Mutating a minibinder against a Streptomycetaceae peptidase inhibitor

The target is a family I36 peptidase inhibitor from Streptomycetaceae.

Target sequence: MHGFGYKRAAAAAAATAAGLLLGLAPTSASATSGPIAVDRGDSRCTTAGSLCVFETEWFTGRTALYRDVDTDCVTAPYGILANINMTDRPVTFYKNTDCTGPSTTEPAGNLHSWKSLGPMYSFHA

Starting binder: MSEKKKKAYTIIIVEAKDEEQKKKVISLLDDLKKENPSLYGFPPEDDDLRIVVTIRDEGKAVKKIVKKIKKTGAKVGEPLVIYADDFPLLR

In silico complex, binder last:
Amino acid sequence: MHGFGYKRAAAAAAATAAGLLLGLAPTSASATSGPIAVDRGDSRCTTAGSLCVFETEWFTGRTALYRDVDTDCVTAPYGILANINMTDRPVTFYKNTDCTGPSTTEPAGNLHSWKSLGPMYSFHA
Amino acid sequence: MSEKKKKAYTIIIVEAKDEEQKKKVISLLDDLKKENPSLYGFPPEDDDLRIVVTIRDEGKAVKKIVKKIKKTGAKVGEPLVIYADDFPLLR
Repeated sequence: MHGFGYKRAAAAAAATAAGLLLGLAPTSASATSGPIAVDRGDSRCTTAGSLCVFETEWFTGRTALYRDVDTDCVTAPYGILANINMTDRPVTFYKNTDCTGPSTTEPAGNLHSWKSLGPMYSFHA
Repeated sequence: MSEKKKKAYTIIIVEAKDEEQKKKVISLLDDLKKENPSLYGFPPEDDDLRIVVTIRDEGKAVKKIVKKIKKTGAKVGEPLVIYADDFPLLR
């Protein structure tokens, strides 16, 4: 019986005690899973549906794997200088941590590294 | 039916020590591309001495290309091999 859901209760009236209902319900239904720390050559970085992000423009350093990246903003675990986008959709990387500011978009099934753009700190599909 | 084998894609970072060496590497890559249809992506523009080289191959074919690049004196990073059925655009 979670039909009290924040879609209705947020209006309320029940607002006094329910002012925290948003905090009580799981806050996000984001499908994005990760980060999973992996080695740069991890075979999962070449698996359909995966996004791997790299700390250096050499595709080295800390490497993080994400799956099921969706439209919800993800804050990166470090400055991203390279990626492999094996998902089925474009992924847009942003200079700021909140998916705002200058950006670059990685097409599905592609990869890039950036030096002159500098590191990216958030992304979404 | 014969099963479809995933294709290998190799990413190599090449770092020149200066602009003169960078020009040598780019000239070599242009020549190699004429003879090697599997060599199909390399550097974006920029102010950097690094060149990202993409090759739709692995193993011996990649080693031959790496050997030629090393003769320019440029540093060649450890290759990253990607196996994919459908990696449609590496440029």

All structures and outcomes here are computed predictions, not measurements.

The first step, L80D, is predicted to be harmful. Binder Leu80, on strand 4, rests against target Arg40 and Phe59, while the aspartate variant cannot be placed reliably. A short, charged side chain is probably a poor substitute in that nonpolar contact. Leu80 stays.

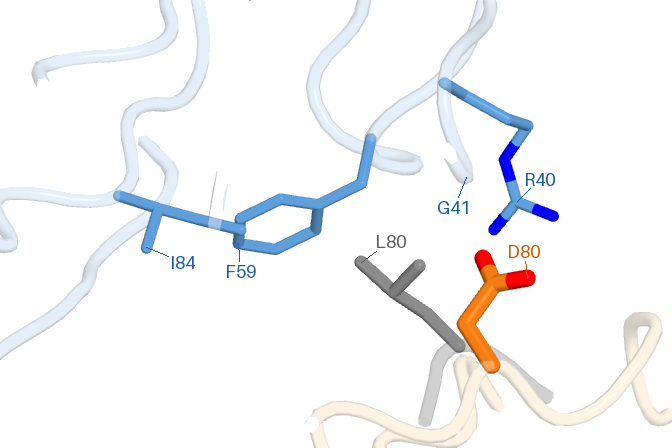
L80D overlaid on the earlier pose, with the old side chain gray, the new one orange, and target Arg40, Gly41, Phe59 and Ile84 blue. Here and below, any dashes link polar atoms that lie close in one sampled model; the text counts only contacts that most of the models share.

Y83F, also on strand 4, ranks lower and is dropped. Binder Tyr83 only grazes target Thr46, yet removing its hydroxyl leaves no dependable model of the complex. So faint a contact does not explain the loss.

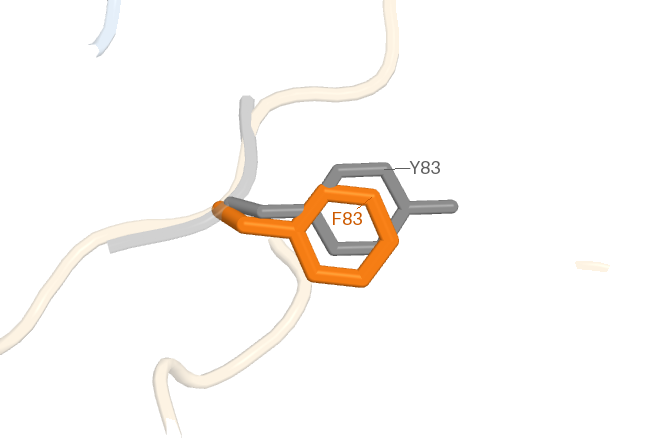
Y83F overlaid on the earlier pose, with no target residue near enough to draw.

F87V is inferior by the score, so Phe87 remains. This binder loop residue lies against target Ile84, Met86 and Leu111, and with valine the binding pose becomes uncertain. Valine may be too short to cover that hydrophobic patch.

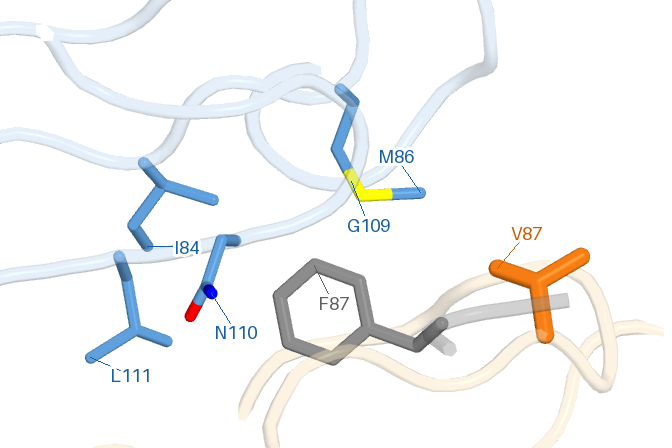
F87V beside target Ile84, Met86 and Leu111.

I13A is expected to enhance affinity greatly and enters the working design. On binder strand 1, alanine touches target Trp58 and Phe59, as isoleucine does. Elsewhere, binder Phe42 gains target Asn110 and Leu111, while binder Leu80, Phe87 and Pro88 lose target Phe59, Leu111 and Gly109, respectively. The smaller side chain plausibly lets the binder settle better against the aromatic rings, even though binder Glu15 now approaches the like charge of target Glu57.

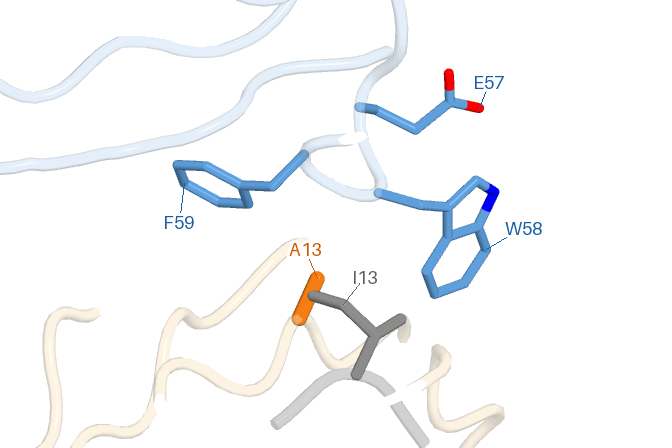
I13A beside target Glu57, Trp58 and Phe59.

P44Q is predicted to be harmless, but brings no gain and is not kept. Binder Pro44, in a loop, only brushes target His112, whereas glutamine hydrogen bonds to target Asn110. Binder Leu89 picks up target Leu111, and binder Leu90 forms a backbone hydrogen bond with target Gly109. These gains may be offset by binder Phe42 leaving target Asn110 and Leu111.

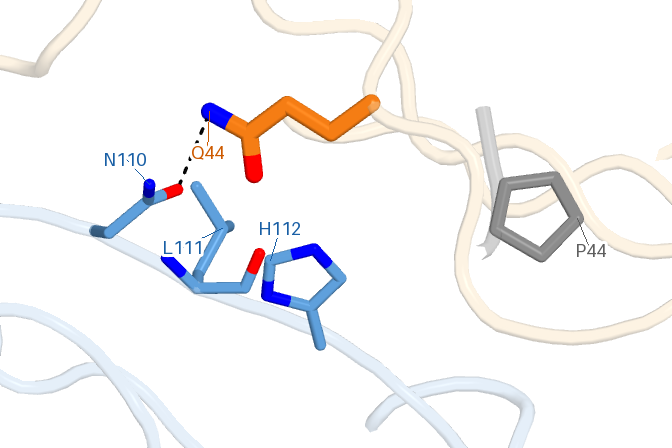
P44Q near target Asn110, Leu111 and His112, with the old binder overlaid on the new pose.

R91Q, at the binder's C terminus, ranks lower and is discarded. Neither side chain holds a steady contact with the target, so the contacts offer no explanation.

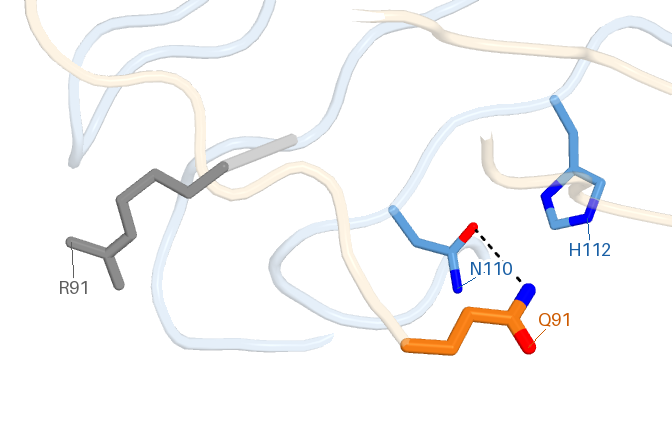
R91Q near target Asn110 and His112, with the old binder overlaid on the new pose.

V52S is expected to give a much weaker binder, and Val52 stays. From binder strand 3, valine presses against target Phe59, Leu111 and His112, which serine only skims. Binder Asp48 also loses its hydrogen bonds to target Ser116. A small polar group probably leaves this largely nonpolar site underfilled.

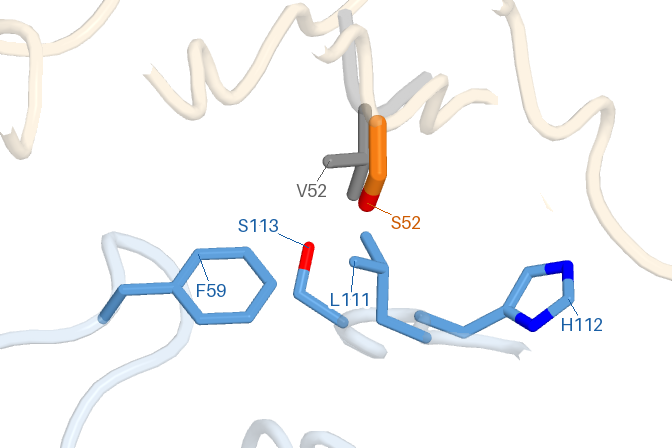
V52S beside target Phe59, Leu111, His112 and Ser113.

R50F is superior by the score and joins I13A in the working design. Binder Arg50, on strand 3, hydrogen bonds to target Ser113 and the Glu57 backbone, and lies along target Glu57, Trp58, Trp114 and Lys115. Phenylalanine gives up those bonds and the Trp114 contact but keeps the rest. A rigid ring may suit the tryptophan and the neighboring side-chain carbons better than a flexible, charged group. Binder Glu15 also no longer crowds target Glu57, though V52S shows that this relief does not guarantee a gain.

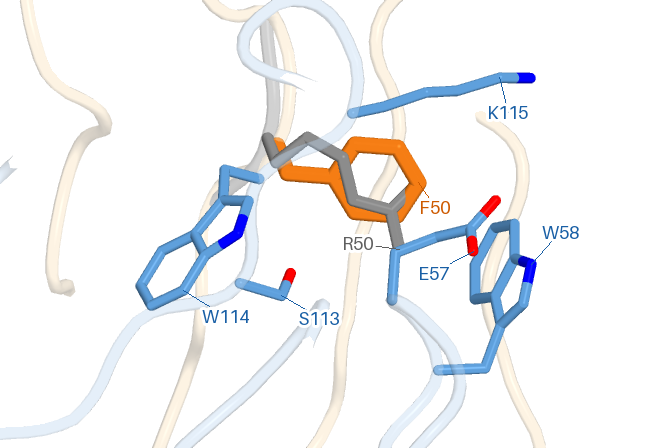
R50F beside target Glu57, Trp58, Ser113, Trp114 and Lys115.

I82V is predicted to be very harmful and is dropped. Binder Ile82, on strand 4, reaches target Gly41, Ser43 and Thr46, in and beside a short helix. Valine keeps only Thr46, and binder Leu90 loses its own contact with that residue. Isoleucine's extra carbon appears necessary to span this surface.

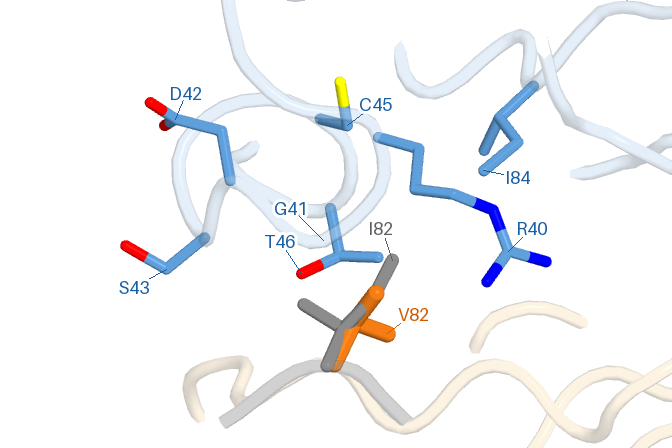
I82V with nearby target residues including Gly41, Ser43 and Thr46.

The next step applies P44Q to the working design that now carries Phe50, and it ranks far lower. Where binder Pro44 grazes target His112, glutamine hydrogen bonds to target Asn110 and the Leu111 backbone and leans on Leu111 and His112. Binder Phe87 and Leu89 gain contacts, but binder Phe42 loses that whole stretch of target strand. Displacing the ring may cost more than the new bonds return. Pro44 stays, and the lesson is that a mutation neutral in one background can be costly in another.

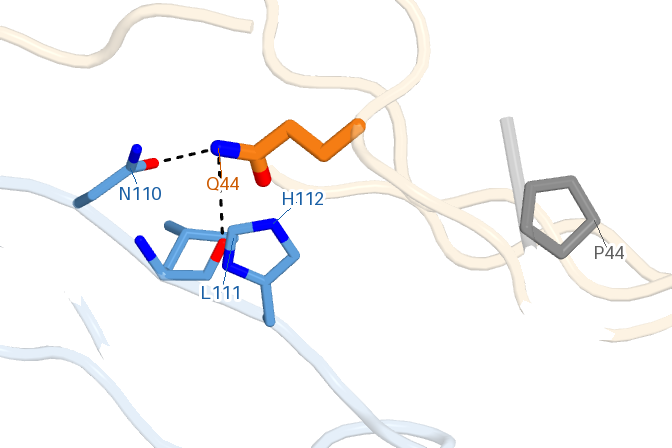
P44Q near target Asn110, Leu111 and His112, with the preceding binder overlaid on the new pose.

I11E is expected to reduce affinity sharply and is not kept. Binder Ile11, on strand 1, sits among target Phe59, Ile84 and Leu111, while glutamate retains only Leu111. The pose shifts, separating binder Ala13 from target Phe59 and binder Phe42 from target Asn110 and Leu111. The likely cause is the cost of burying a carboxylate in a hydrophobic patch.

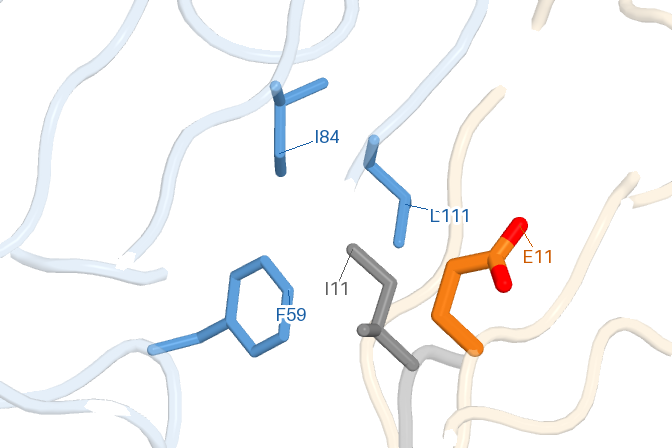
I11E beside target Phe59, Ile84 and Leu111.

P88N ranks about level with the working design, which stays unchanged. Binder Pro88, in a loop, lightly touches target Thr46, Ala48 and Met86, and asparagine makes no lasting contact. There seems to be little to lose here.

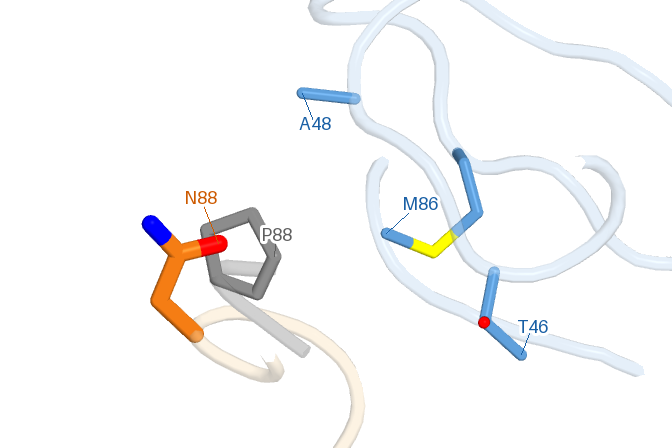
P88N near target Thr46, Ala48 and Met86.

F42R is predicted to be harmless, though it is not adopted. Binder Phe42, on strand 2, covers target Asn110, Leu111 and His112. Arginine still lies against Leu111 and hydrogen bonds to Asn110, so its carbon chain and polar tip may together compensate for the ring.

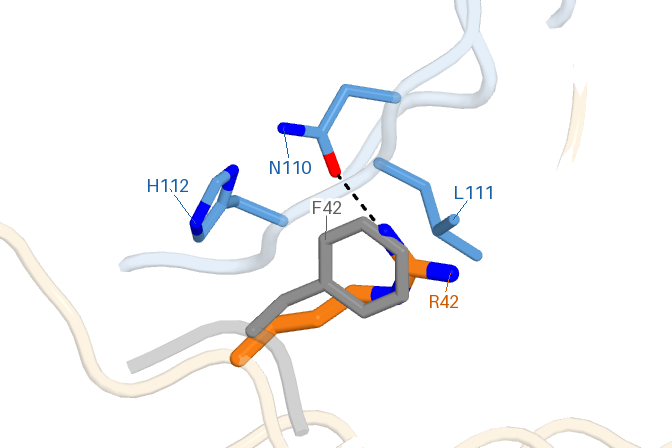
F42R beside target Asn110, Leu111 and His112.

V52W is far inferior by the score and is discarded. Compared with binder Val52, tryptophan keeps target Phe59 and His112 but trades Leu111 for Ser113. Binder Asp47 gains hydrogen bonds to the target backbone, yet binder Ala13 loses target Phe59, and binder Phe42 and Pro43 lose target His112. Taken with V52S, this suggests a snug site where excess bulk disturbs the neighbors and a small polar group packs too little.

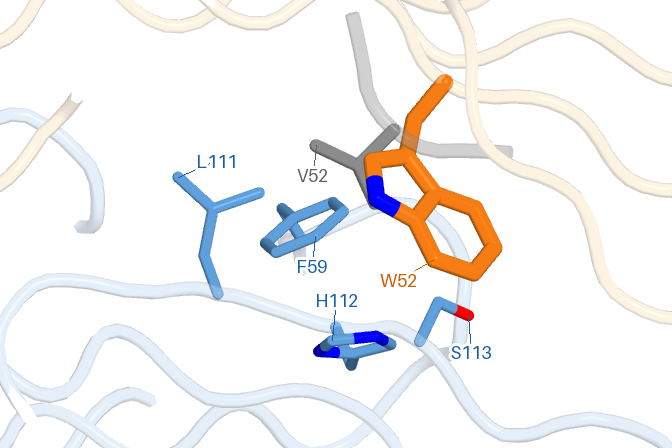
V52W beside target Phe59, Leu111, His112 and Ser113.

A13Q is expected to make a much weaker binder, so Ala13 remains. Glutamine hydrogen bonds to target Ser113 and the Glu57 backbone and keeps Trp58, but lacks alanine's contact with Phe59. The backbone bond from binder Pro43 to target His112 also goes. With both isoleucine and glutamine ranking well below alanine, limited room is the simplest reading.

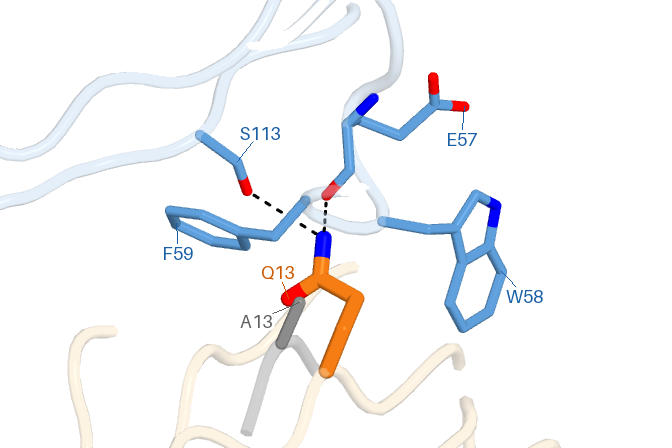
A13Q beside target Glu57, Trp58, Phe59 and Ser113.

Y9M, on strand 1, ranks far lower and is dropped. Binder Tyr9 hardly meets target Leu111, whereas methionine settles against target Thr46 and Met86. Other contacts appear too, but binder Phe42 and Pro43 lose target His112, and binder Asp48 loses its bond to the target Ser116 backbone. The damage may come from this wider rearrangement.

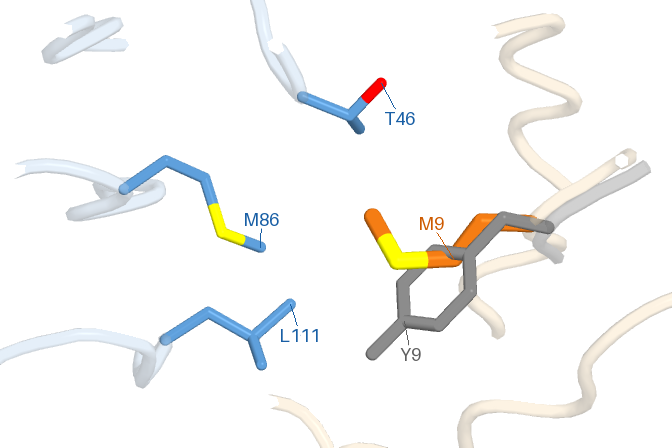
Y9M near target Thr46, Met86 and Leu111.

L90W is predicted to be harmful, and Leu90 stays. In the binder's terminal loop, leucine rests on target Thr46 and Met86. Tryptophan lies on target Asn110 instead, while binder Phe87 takes up Met86. The large ring perhaps cannot fit leucine's place and ends up on a less suitable polar surface.

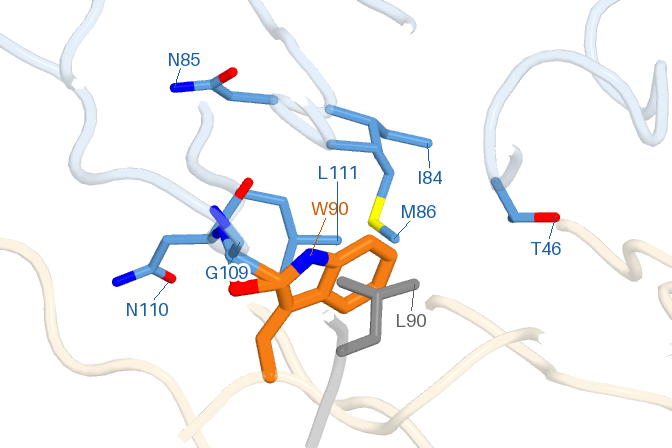
L90W with nearby target residues including Thr46, Met86 and Asn110.

F42I ranks about the same and is not carried forward. Isoleucine keeps the ring's contacts with target Leu111 and His112 but not Asn110. In the binder's tail, Phe87 and Pro88 replace Leu90 on target Met86. Phenylalanine, arginine and isoleucine all reach target Leu111, which may be this position's main job.

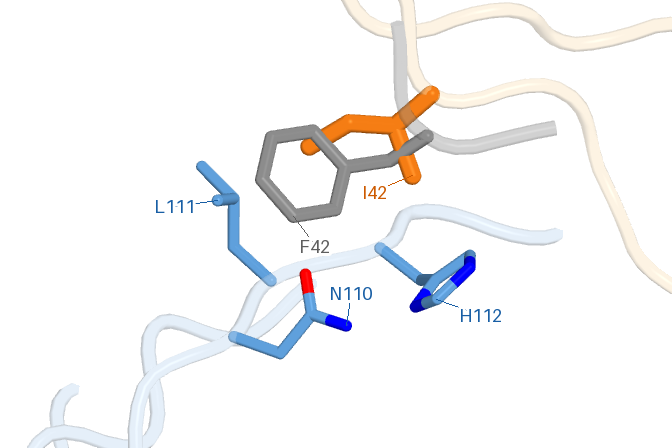
F42I beside target Asn110, Leu111 and His112.

T10S is predicted to be neutral, and the working design keeps Thr10. Neither side chain at this strand 1 position steadily touches the target. Binder Ala84, Asp86 and Phe87 gain contacts while binder Phe42 and Leu90 lose some, apparently an even trade.

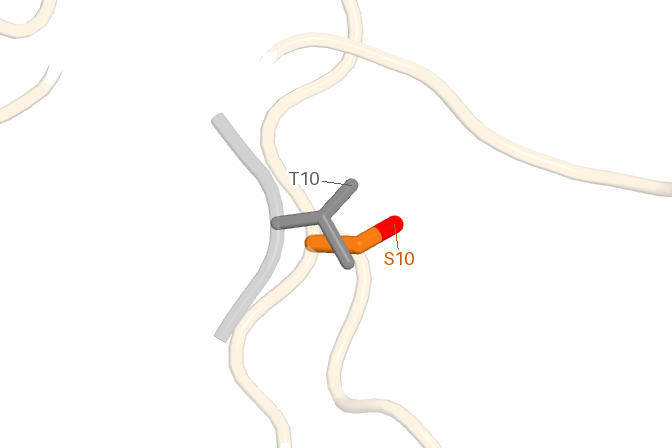
T10S, with no target residue near enough to draw.

The best design overall carries I13A and R50F, ranks far higher than the start, and has a confidently predicted interface.

Final binder: MSEKKKKAYTIIAVEAKDEEQKKKVISLLDDLKKENPSLYGFPPEDDDLFIVVTIRDEGKAVKKIVKKIKKTGAKVGEPLVIYADDFPLLR

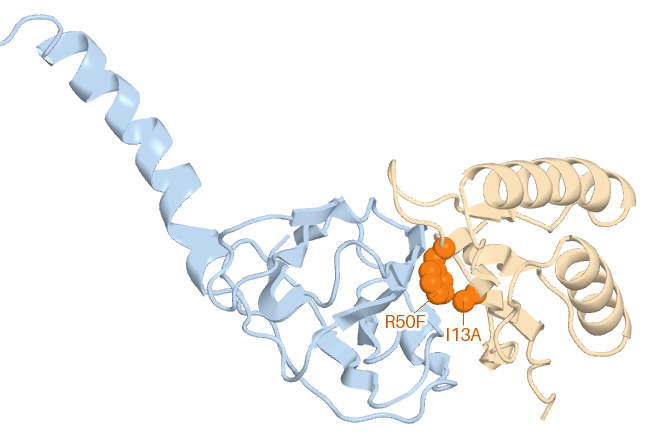
The final complex, with the target pale blue, the binder pale orange, and the I13A and R50F side chains as orange spheres.

The predictions favor a closely fitted nonpolar sheet over target Trp58, Phe59, Ile84 and Leu111. On the binder, that means a hydrophobic Ile11, a tiny Ala13, a medium-sized Val52 and an aromatic Phe50. Binder Leu80 and Ile82 extend the packing toward target Arg40 and Thr46, with binder Phe87 and Leu90 adding to it from the tail. Binder position 42 accepts varied side chains that reach target Leu111, while the binder's Pro43 backbone and Asp48 supply hydrogen bonds around target His112, Lys115 and Ser116.

The predictions disfavor acidic residues at binder positions 11 and 80, extra bulk at 13, 52 and 90, and smaller side chains at 52, 82 and 87. They also favor keeping binder Tyr9, Tyr83 and Arg91, despite little direct contact. New hydrogen bonds, such as those from glutamine at binder position 13 or 44, bring no predicted gain here when existing packing is lost in exchange.